Fitting a two-helix minibinder to a polyketide cyclase

The surface covered by this binder was a patch of beta strands and neighbouring loops on a polyketide cyclase from Plantactinospora, with a helix contributing a proline. Exposed leucines and valines lay among charged side chains, and the 65-residue minibinder met them with two helices.

The target sequence: MDDDLANRFDDIHWPDGLSPEGADLFTHNEVFIDASCSTVWQLLIAAEQWPQWYPNAHDVQILNDRTGVLREDSRFQWTTLGIDVLSEIFEFVPDTRIGWYGNAVGLRAYHAWRLLDESNRCHVIMEEAARGPAAVGMRNSDPDGMHKAHDLWNDRLKLLAERR

The starting binder: SEDREEILEERLNLFERQFVRIFERFMAGLEKNPDGDDGEDVFLDFRDELRVFLESFEEMLEEFA

This is the structural model for those sequences.
Amino acid sequence: MDDDLANRFDDIHWPDGLSPEGADLFTHNEVFIDASCSTVWQLLIAAEQWPQWYPNAHDVQILNDRTGVLREDSRFQWTTLGIDVLSEIFEFVPDTRIGWYGNAVGLRAYHAWRLLDESNRCHVIMEEAARGPAAVGMRNSDPDGMHKAHDLWNDRLKLLAERR
Amino acid sequence: SEDREEILEERLNLFERQFVRIFERFMAGLEKNPDGDDGEDVFLDFRDELRVFLESFEEMLEEFA
Repeated sequence: MDDDLANRFDDIHWPDGLSPEGADLFTHNEVFIDASCSTVWQLLIAAEQWPQWYPNAHDVQILNDRTGVLREDSRFQWTTLGIDVLSEIFEFVPDTRIGWYGNAVGLRAYHAWRLLDESNRCHVIMEEAARGPAAVGMRNSDPDGMHKAHDLWNDRLKLLAERR
Repeated sequence: SEDREEILEERLNLFERQFVRIFERFMAGLEKNPDGDDGEDVFLDFRDELRVFLESFEEMLEEFA
């Protein structure tokens, strides 16, 4: 049985107050993709296209830009796992790191991606820590739900990137 | 700041959408459970969702005060 907190990656920059310690819900997911991290990155930052390949992302709209592509200062709204979320980029390092705040009614979260160039492949690490009564509710109703959803996100990213 | 009003409007839109969803779930619950027993659970769920909503809304307003 996977223990996401025990598998926590040590090279993610968590904002103060949003780290995994004491979070109501935490996930660790990873995947190896047989493509360059640059290829993976380009797919990942095209956030308005996520609904075309990741079934748990809906109605993604970048609010302060018209390109459909995330930037260092992007704010975007979307629906995921039945939750309406307002997100804001906190960390944006091309081909390497992207992290964003997630704000929803009764929930605050930080969602982080780390892309590691490993010779002939990209090692993708995705972690999220969430707090609040809505996060407690998600954990209690389906304790593995977010982990499984994030595995699907990684698997679909892999399929898409390897077809390029 | 120059972005503060835009960010507040974005946050208010989030709360408006969630408010609509709370009512939609309540109405759907009433349609499925016209009998009194299951209807009581629907009202309790609605009250609980509104409580979380109002607490979160107050926290957001304090952030922008």

In the starting model, the binder's first helix made most of the contacts. Its E6 and E10 formed salt bridges with target R75, its L14 rested on target D84, V85 and A104, and its R21 paired with D84. The second helix reached target V105, G106 and P133.

A script chose the replacements, making each mutant from the best design so far, called the parent sequence here. All structures and binding outcomes were computed, and none was checked by experiment.

The first mutant combined R11->I and Q18->M in the first helix, where R11 had leaned on target L86 and Q18 on target V105. It was a far poorer predicted binder. The model could not place it reliably on the target, so there were no new contacts to interpret. Both replacements put hydrophobic side chains beside hydrophobic target residues, a reasonable match on paper, and either could have caused the loss.

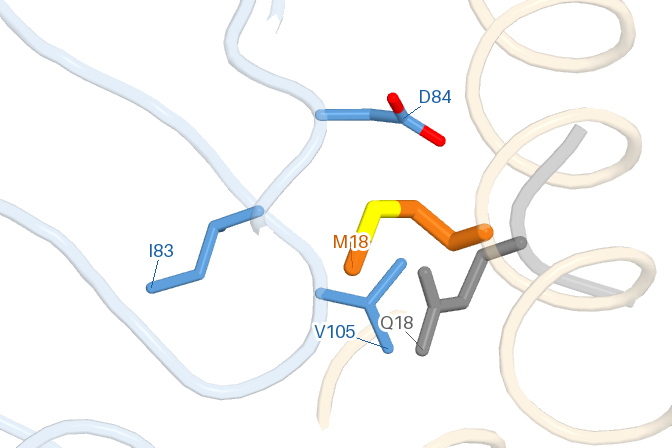
Q18->M laid onto the parent's pose near target I83, D84 and V105, with the old side chain gray, the new one orange and target residues blue. Throughout, dashed lines are the polar contacts of just the one model drawn; the text goes by what most predictions agree on, which may be fewer bonds.

In the second helix, F53->W enlarged a ring that only grazed target V105. The replacement was predicted to be neutral and was not kept. The tryptophan settled more fully against V105, and binder Q18 gained a hydrogen bond to target D84, but these additions apparently counted for little.

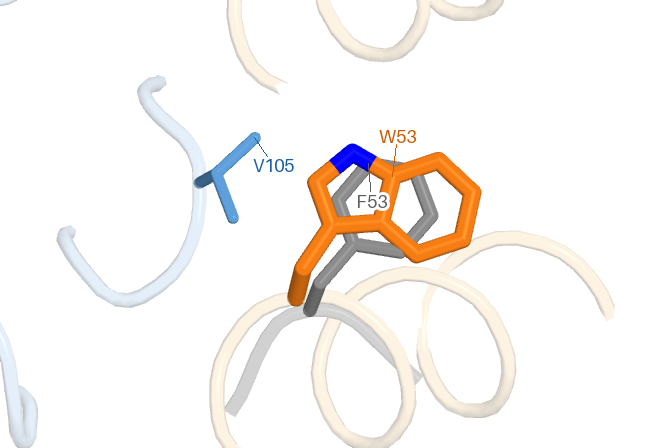
F53->W beside target V105.

Next came I7->R together with F15->Y. Binder I7 had lain against target R75, and F15 against target V105. This mutant was predicted to bind more tightly, and it became the parent sequence. R7 formed a salt bridge with target E88, although it also sat close to the positive charge of R75, while Y15 preserved the ring contact with V105. The new charge pair plausibly outweighed the repulsion, but the tyrosine may have contributed too.

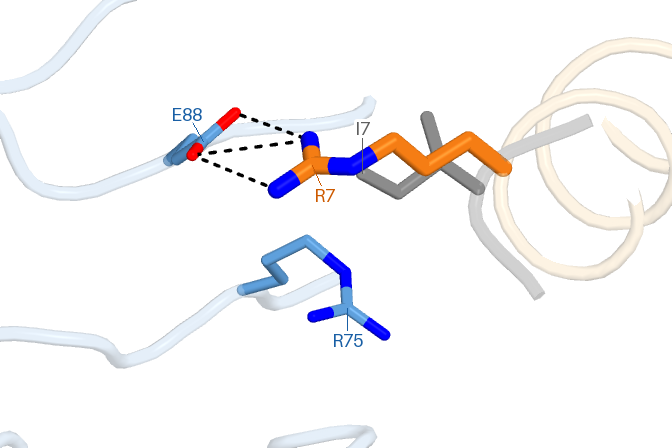
I7->R with target R75 and E88.

E10->K and R21->Y changed two charged residues of the first helix. E10 had touched target L63 and L86 while pairing with R75, and R21 had lain along target D84 in a salt bridge. Predicted affinity was far lower, and no dependable binding pose emerged. A lysine would face R75 with a like charge, and a tyrosine could not balance the charge of D84, so disrupted electrostatics at either site was a likely cause.

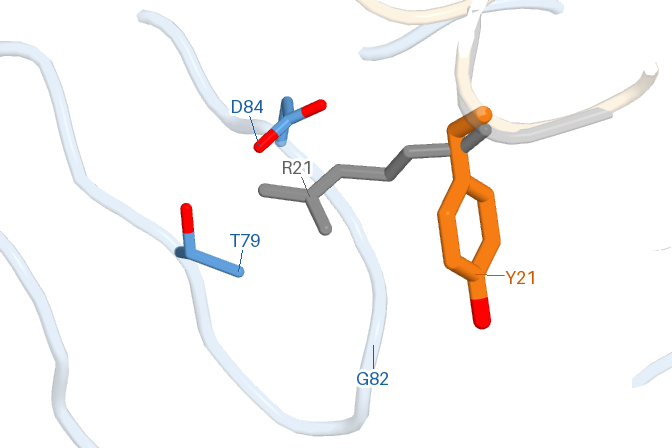
R21->Y superimposed on the parent's pose, with target T79, G82 and D84.

Binder S56, in the second helix, touched target V105 and hydrogen bonded to the backbone of G106. With S56->D, predicted affinity was essentially unchanged, and the serine stayed. The aspartate held both contacts and added a salt bridge to target R108. An exposed charge pair often barely repays the cost of displacing water, which may have been the case here.

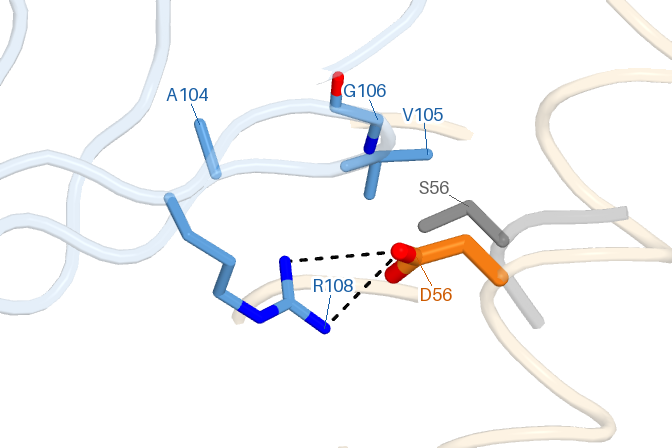
S56->D among target A104, V105, G106 and R108.

F53->L removed an aromatic ring that, in the current parent sequence, sat against target V105. The mutant was expected to be a weaker binder. Leucine still reached V105, so the contacts alone did not explain the drop. Since tryptophan had been tolerated, the position may favor a large, flat side chain, perhaps to support the binder's own helices.

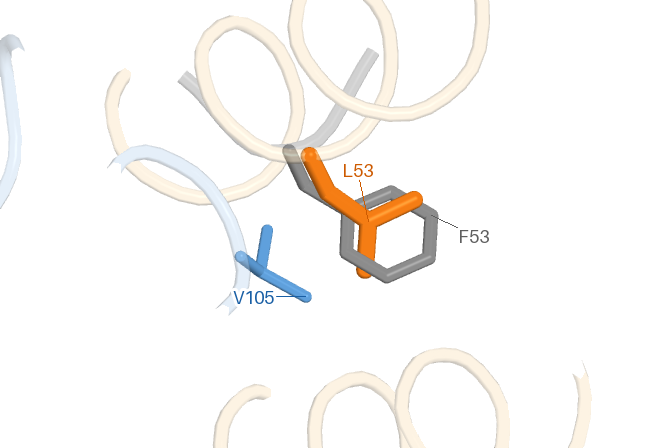
F53->L next to target V105.

The same F53->L replacement beside V105 was then paired with R7->H, at the arginine that lay near target R75 and bridged to E88. This combination was predicted to bind far more weakly, and its position on the target was uncertain. Histidine is shorter than arginine and mostly uncharged, so losing the E88 pairing probably compounded the cost already seen for the leucine.

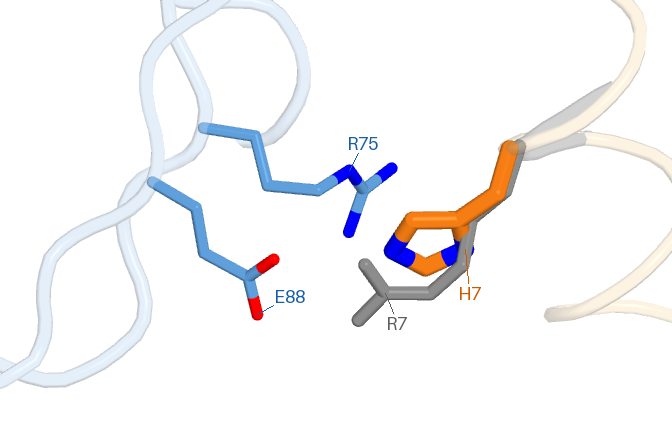
R7->H with target R75 and E88.

R11->N, made alone, shortened the binder side chain that rested on target L86. The result was a better predicted binder, and the replacement was carried forward. N11 only brushed L86, while binder R7 now lay against target R75. A small polar residue may have let the helix settle more comfortably, or relieved repulsion from nearby target R108. The arginine itself was evidently dispensable, so its removal alone was unlikely to explain the first mutant.

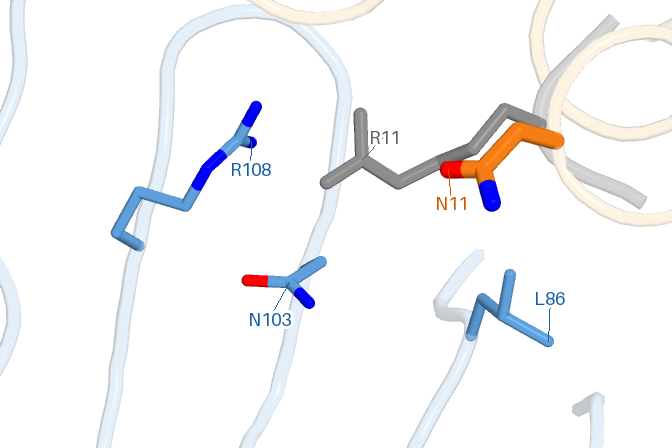
R11->N near target L86, N103 and R108.

On this new parent sequence, S56->D was tried again, with the serine still touching target V105 and bonding to the G106 backbone. Once more it was predicted to be neutral and was left behind. The aspartate retained those interactions, pressed against G106 and paired with target R108. In both backgrounds, then, an extra salt bridge brought no clear computed benefit.

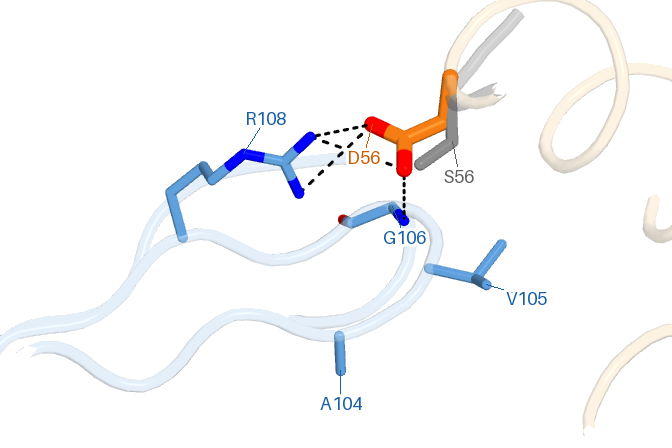
S56->D with target A104, V105, G106 and R108.

Another mutant carried E10->W and R17->L. Binder E10 had bridged to target R75 while touching L63 and L86, whereas R17 had only skimmed target Q77 and D84. The pair was predicted to be strongly deleterious. W10 covered L63, R75 and L86, L17 met D84, and binder Q18 gained a hydrogen bond to D84. However, the salt bridge from position 10 was gone, and binder E6 lost its own bridge to R75 as well. Hydrophobic contact was probably a poor substitute for charge pairing on this part of the target.

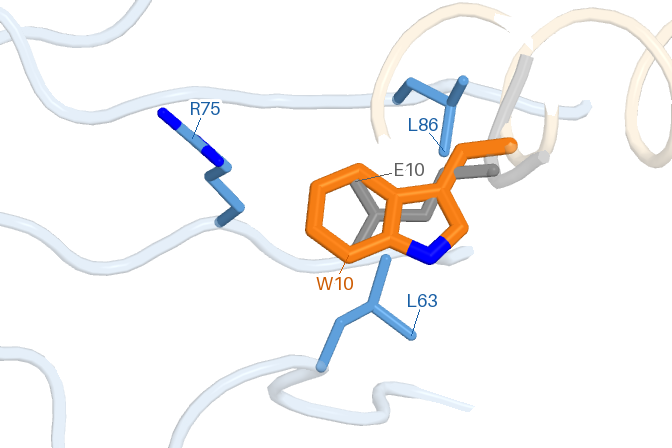
E10->W against target L63, R75 and L86.

Y15->I and S56->F altered one residue in each helix. Both had touched target V105, and the serine also bonded to the G106 backbone. Predicted affinity fell sharply. I15 made no lasting contact with the target, and F56 lay on A104, V105 and R108 without the hydrogen bond. Binder R17 came to rest on target D84 and binder E59 paired with R108, yet these gains did not compensate. The missing ring, the missing backbone bond or both likely mattered more.

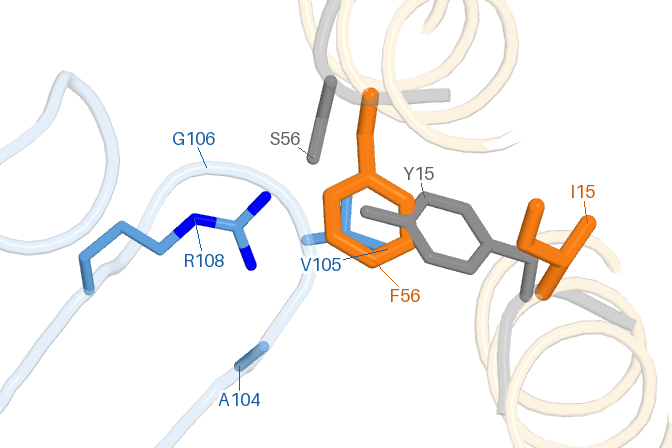
S56->F and Y15->I around target A104, V105, G106 and R108.

R21->S and S56->G trimmed the binder's arginine that paired with target D84 and its serine at target V105 and G106. This mutant was expected to be a much weaker binder. Neither new residue stayed in touch with the target, so the lost polar interactions offered a ready explanation. Glycine also tends to destabilize helices, which could have added to the cost.

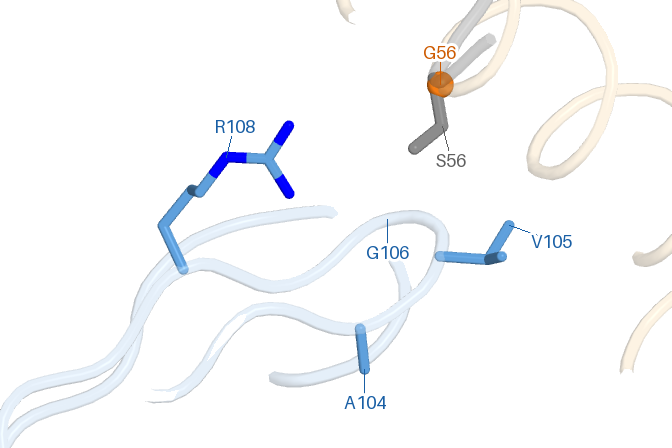
S56->G beside target A104, V105, G106 and R108.

F53->Y added a hydroxyl to the binder ring lying on target V105. It was predicted to bind about as tightly as the parent sequence, which kept its phenylalanine. The tyrosine maintained the V105 contact. Alongside the tryptophan and leucine results, this suggested that having an aromatic ring mattered more than which ring it was.

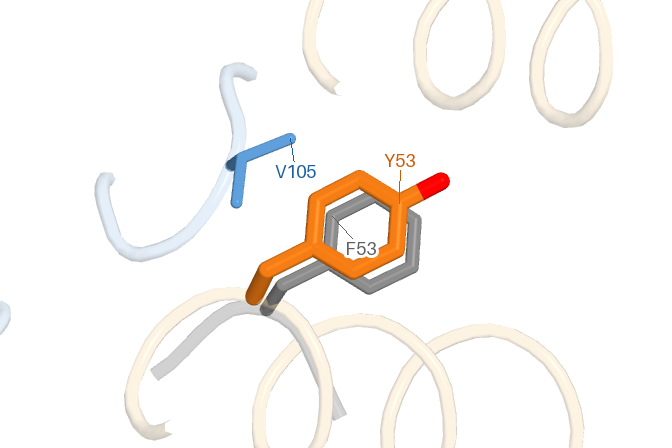
F53->Y next to target V105.

R17->K and R21->H both faced target D84. Binder R17 had made only glancing contact with it and with Q77, while R21 supplied a salt bridge. Predicted affinity hardly moved, and neither replacement was adopted. K17 lay against D84 and H21 hydrogen bonded to it. The arginine's bridge therefore seemed replaceable, at least when a hydrogen bond took over and a positive charge remained nearby.

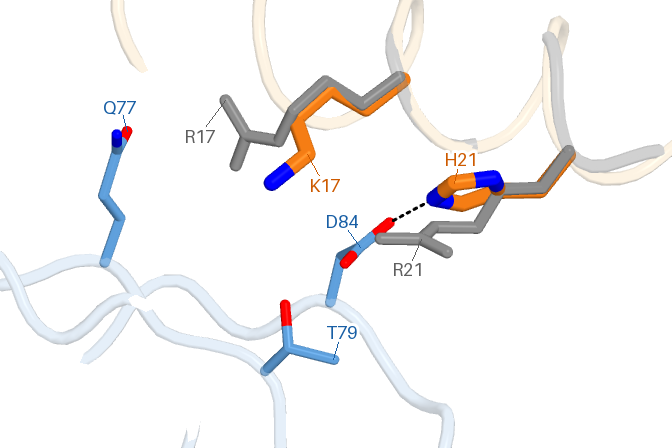
R17->K and R21->H with target Q77, T79 and D84.

N11->F and Y15->L changed successive turns of the first helix, where N11 lightly touched target L86 and Y15 rested on V105. The mutant was a much poorer predicted binder, with no trustworthy placement on the target. It echoed earlier losses involving a hydrophobic residue at position 11 or an aliphatic one at position 15, although none of those replacements had been tested alone.

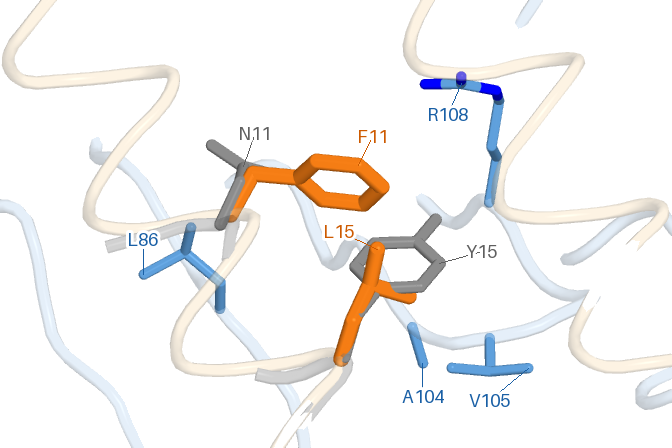
Y15->L and N11->F near target L86, A104, V105 and R108.

Q18->T and V52->I shortened the binder's glutamine on target V105 and lengthened its valine on target P133. Predicted affinity was far higher, and both replacements entered the parent sequence. T18 still touched V105 and I52 still touched P133, so the partners gave no obvious reason for so large a gain. Threonine's methyl group and isoleucine's extra carbon may each have fitted these nonpolar surfaces more snugly, but their contributions could not be separated.

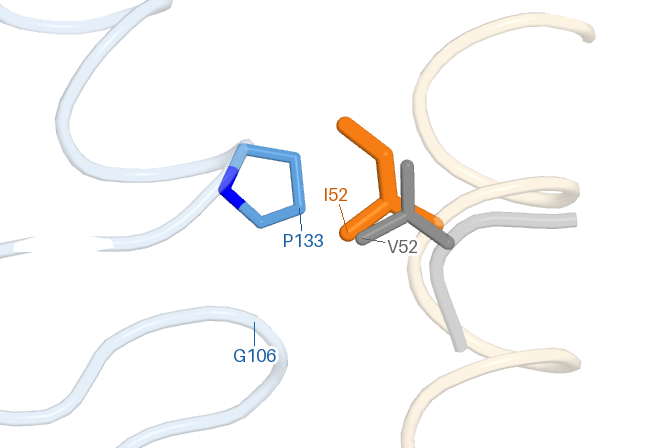
V52->I beside target G106 and P133.

N13->E was combined with R21->S. Binder N13 had just grazed target Q77, while R21 now lay on target G82 and bridged to D84. The mutant was predicted to bind much more weakly, and the model found no convincing pose for it. Serine was probably too short to reach D84, as in the earlier mutant containing it, and the glutamate may have added unwelcome negative charge to the same region.

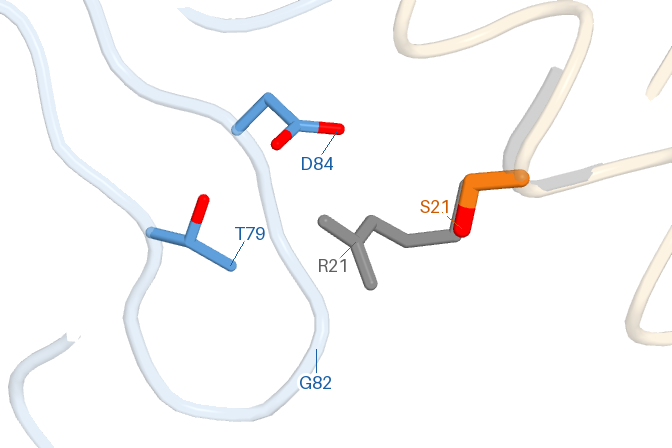
R21->S overlaid on the parent's pose, with target T79, G82 and D84.

The best design overall carried I7->R, R11->N, F15->Y, Q18->T and V52->I. It was a far better predicted binder than the starting design, and its interface was modelled with confidence.

Its sequence: SEDREERLEENLNLYERTFVRIFERFMAGLEKNPDGDDGEDVFLDFRDELRIFLESFEEMLEEFA

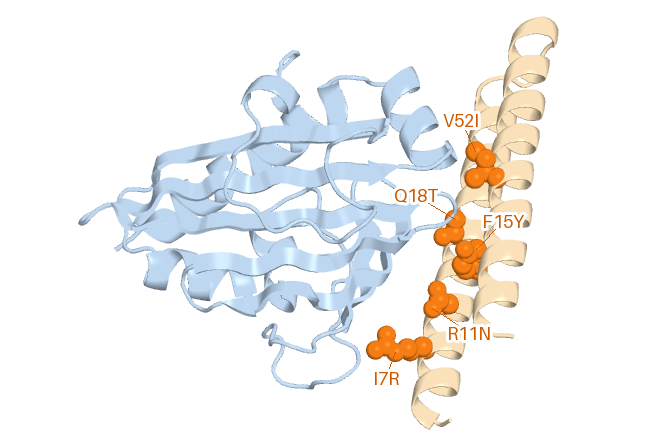
The whole final complex, with the target pale blue, the binder pale orange and side chains that differ from the start as orange spheres.

Along the target's strands, the predictions favored complementary charges. Binder E6 and E10 paired with target R75, R7 with target E88, and R17 and R21 with target D84, with R17 also hydrogen bonding to T79. Lysine at 17 with histidine at 21 was an acceptable alternative. At binder position 11, beside target L86, a small polar asparagine was preferred to arginine.

Around target V105, they favored close nonpolar packing, with aromatic rings at binder positions 15 and 53. Threonine at 18 was favored in combination with isoleucine at 52, which covered target P133. Binder L14 remained on target D84, V85 and A104, though it was never varied. Position 56 suited a short polar residue, serine or aspartate, that kept the hydrogen bond to the G106 backbone.

The predictions argued against leucine at binder position 53. With less certainty, because the replacements came in pairs, they also argued against giving up the charge at 7 or 10, placing hydrophobic residues at 11, removing the ring at 15, using serine or tyrosine at 21, and putting glycine or phenylalanine at 56. Added contacts alone did not reliably raise predicted affinity, and the favored designs all kept polar partners for target R75, D84 and the G106 backbone.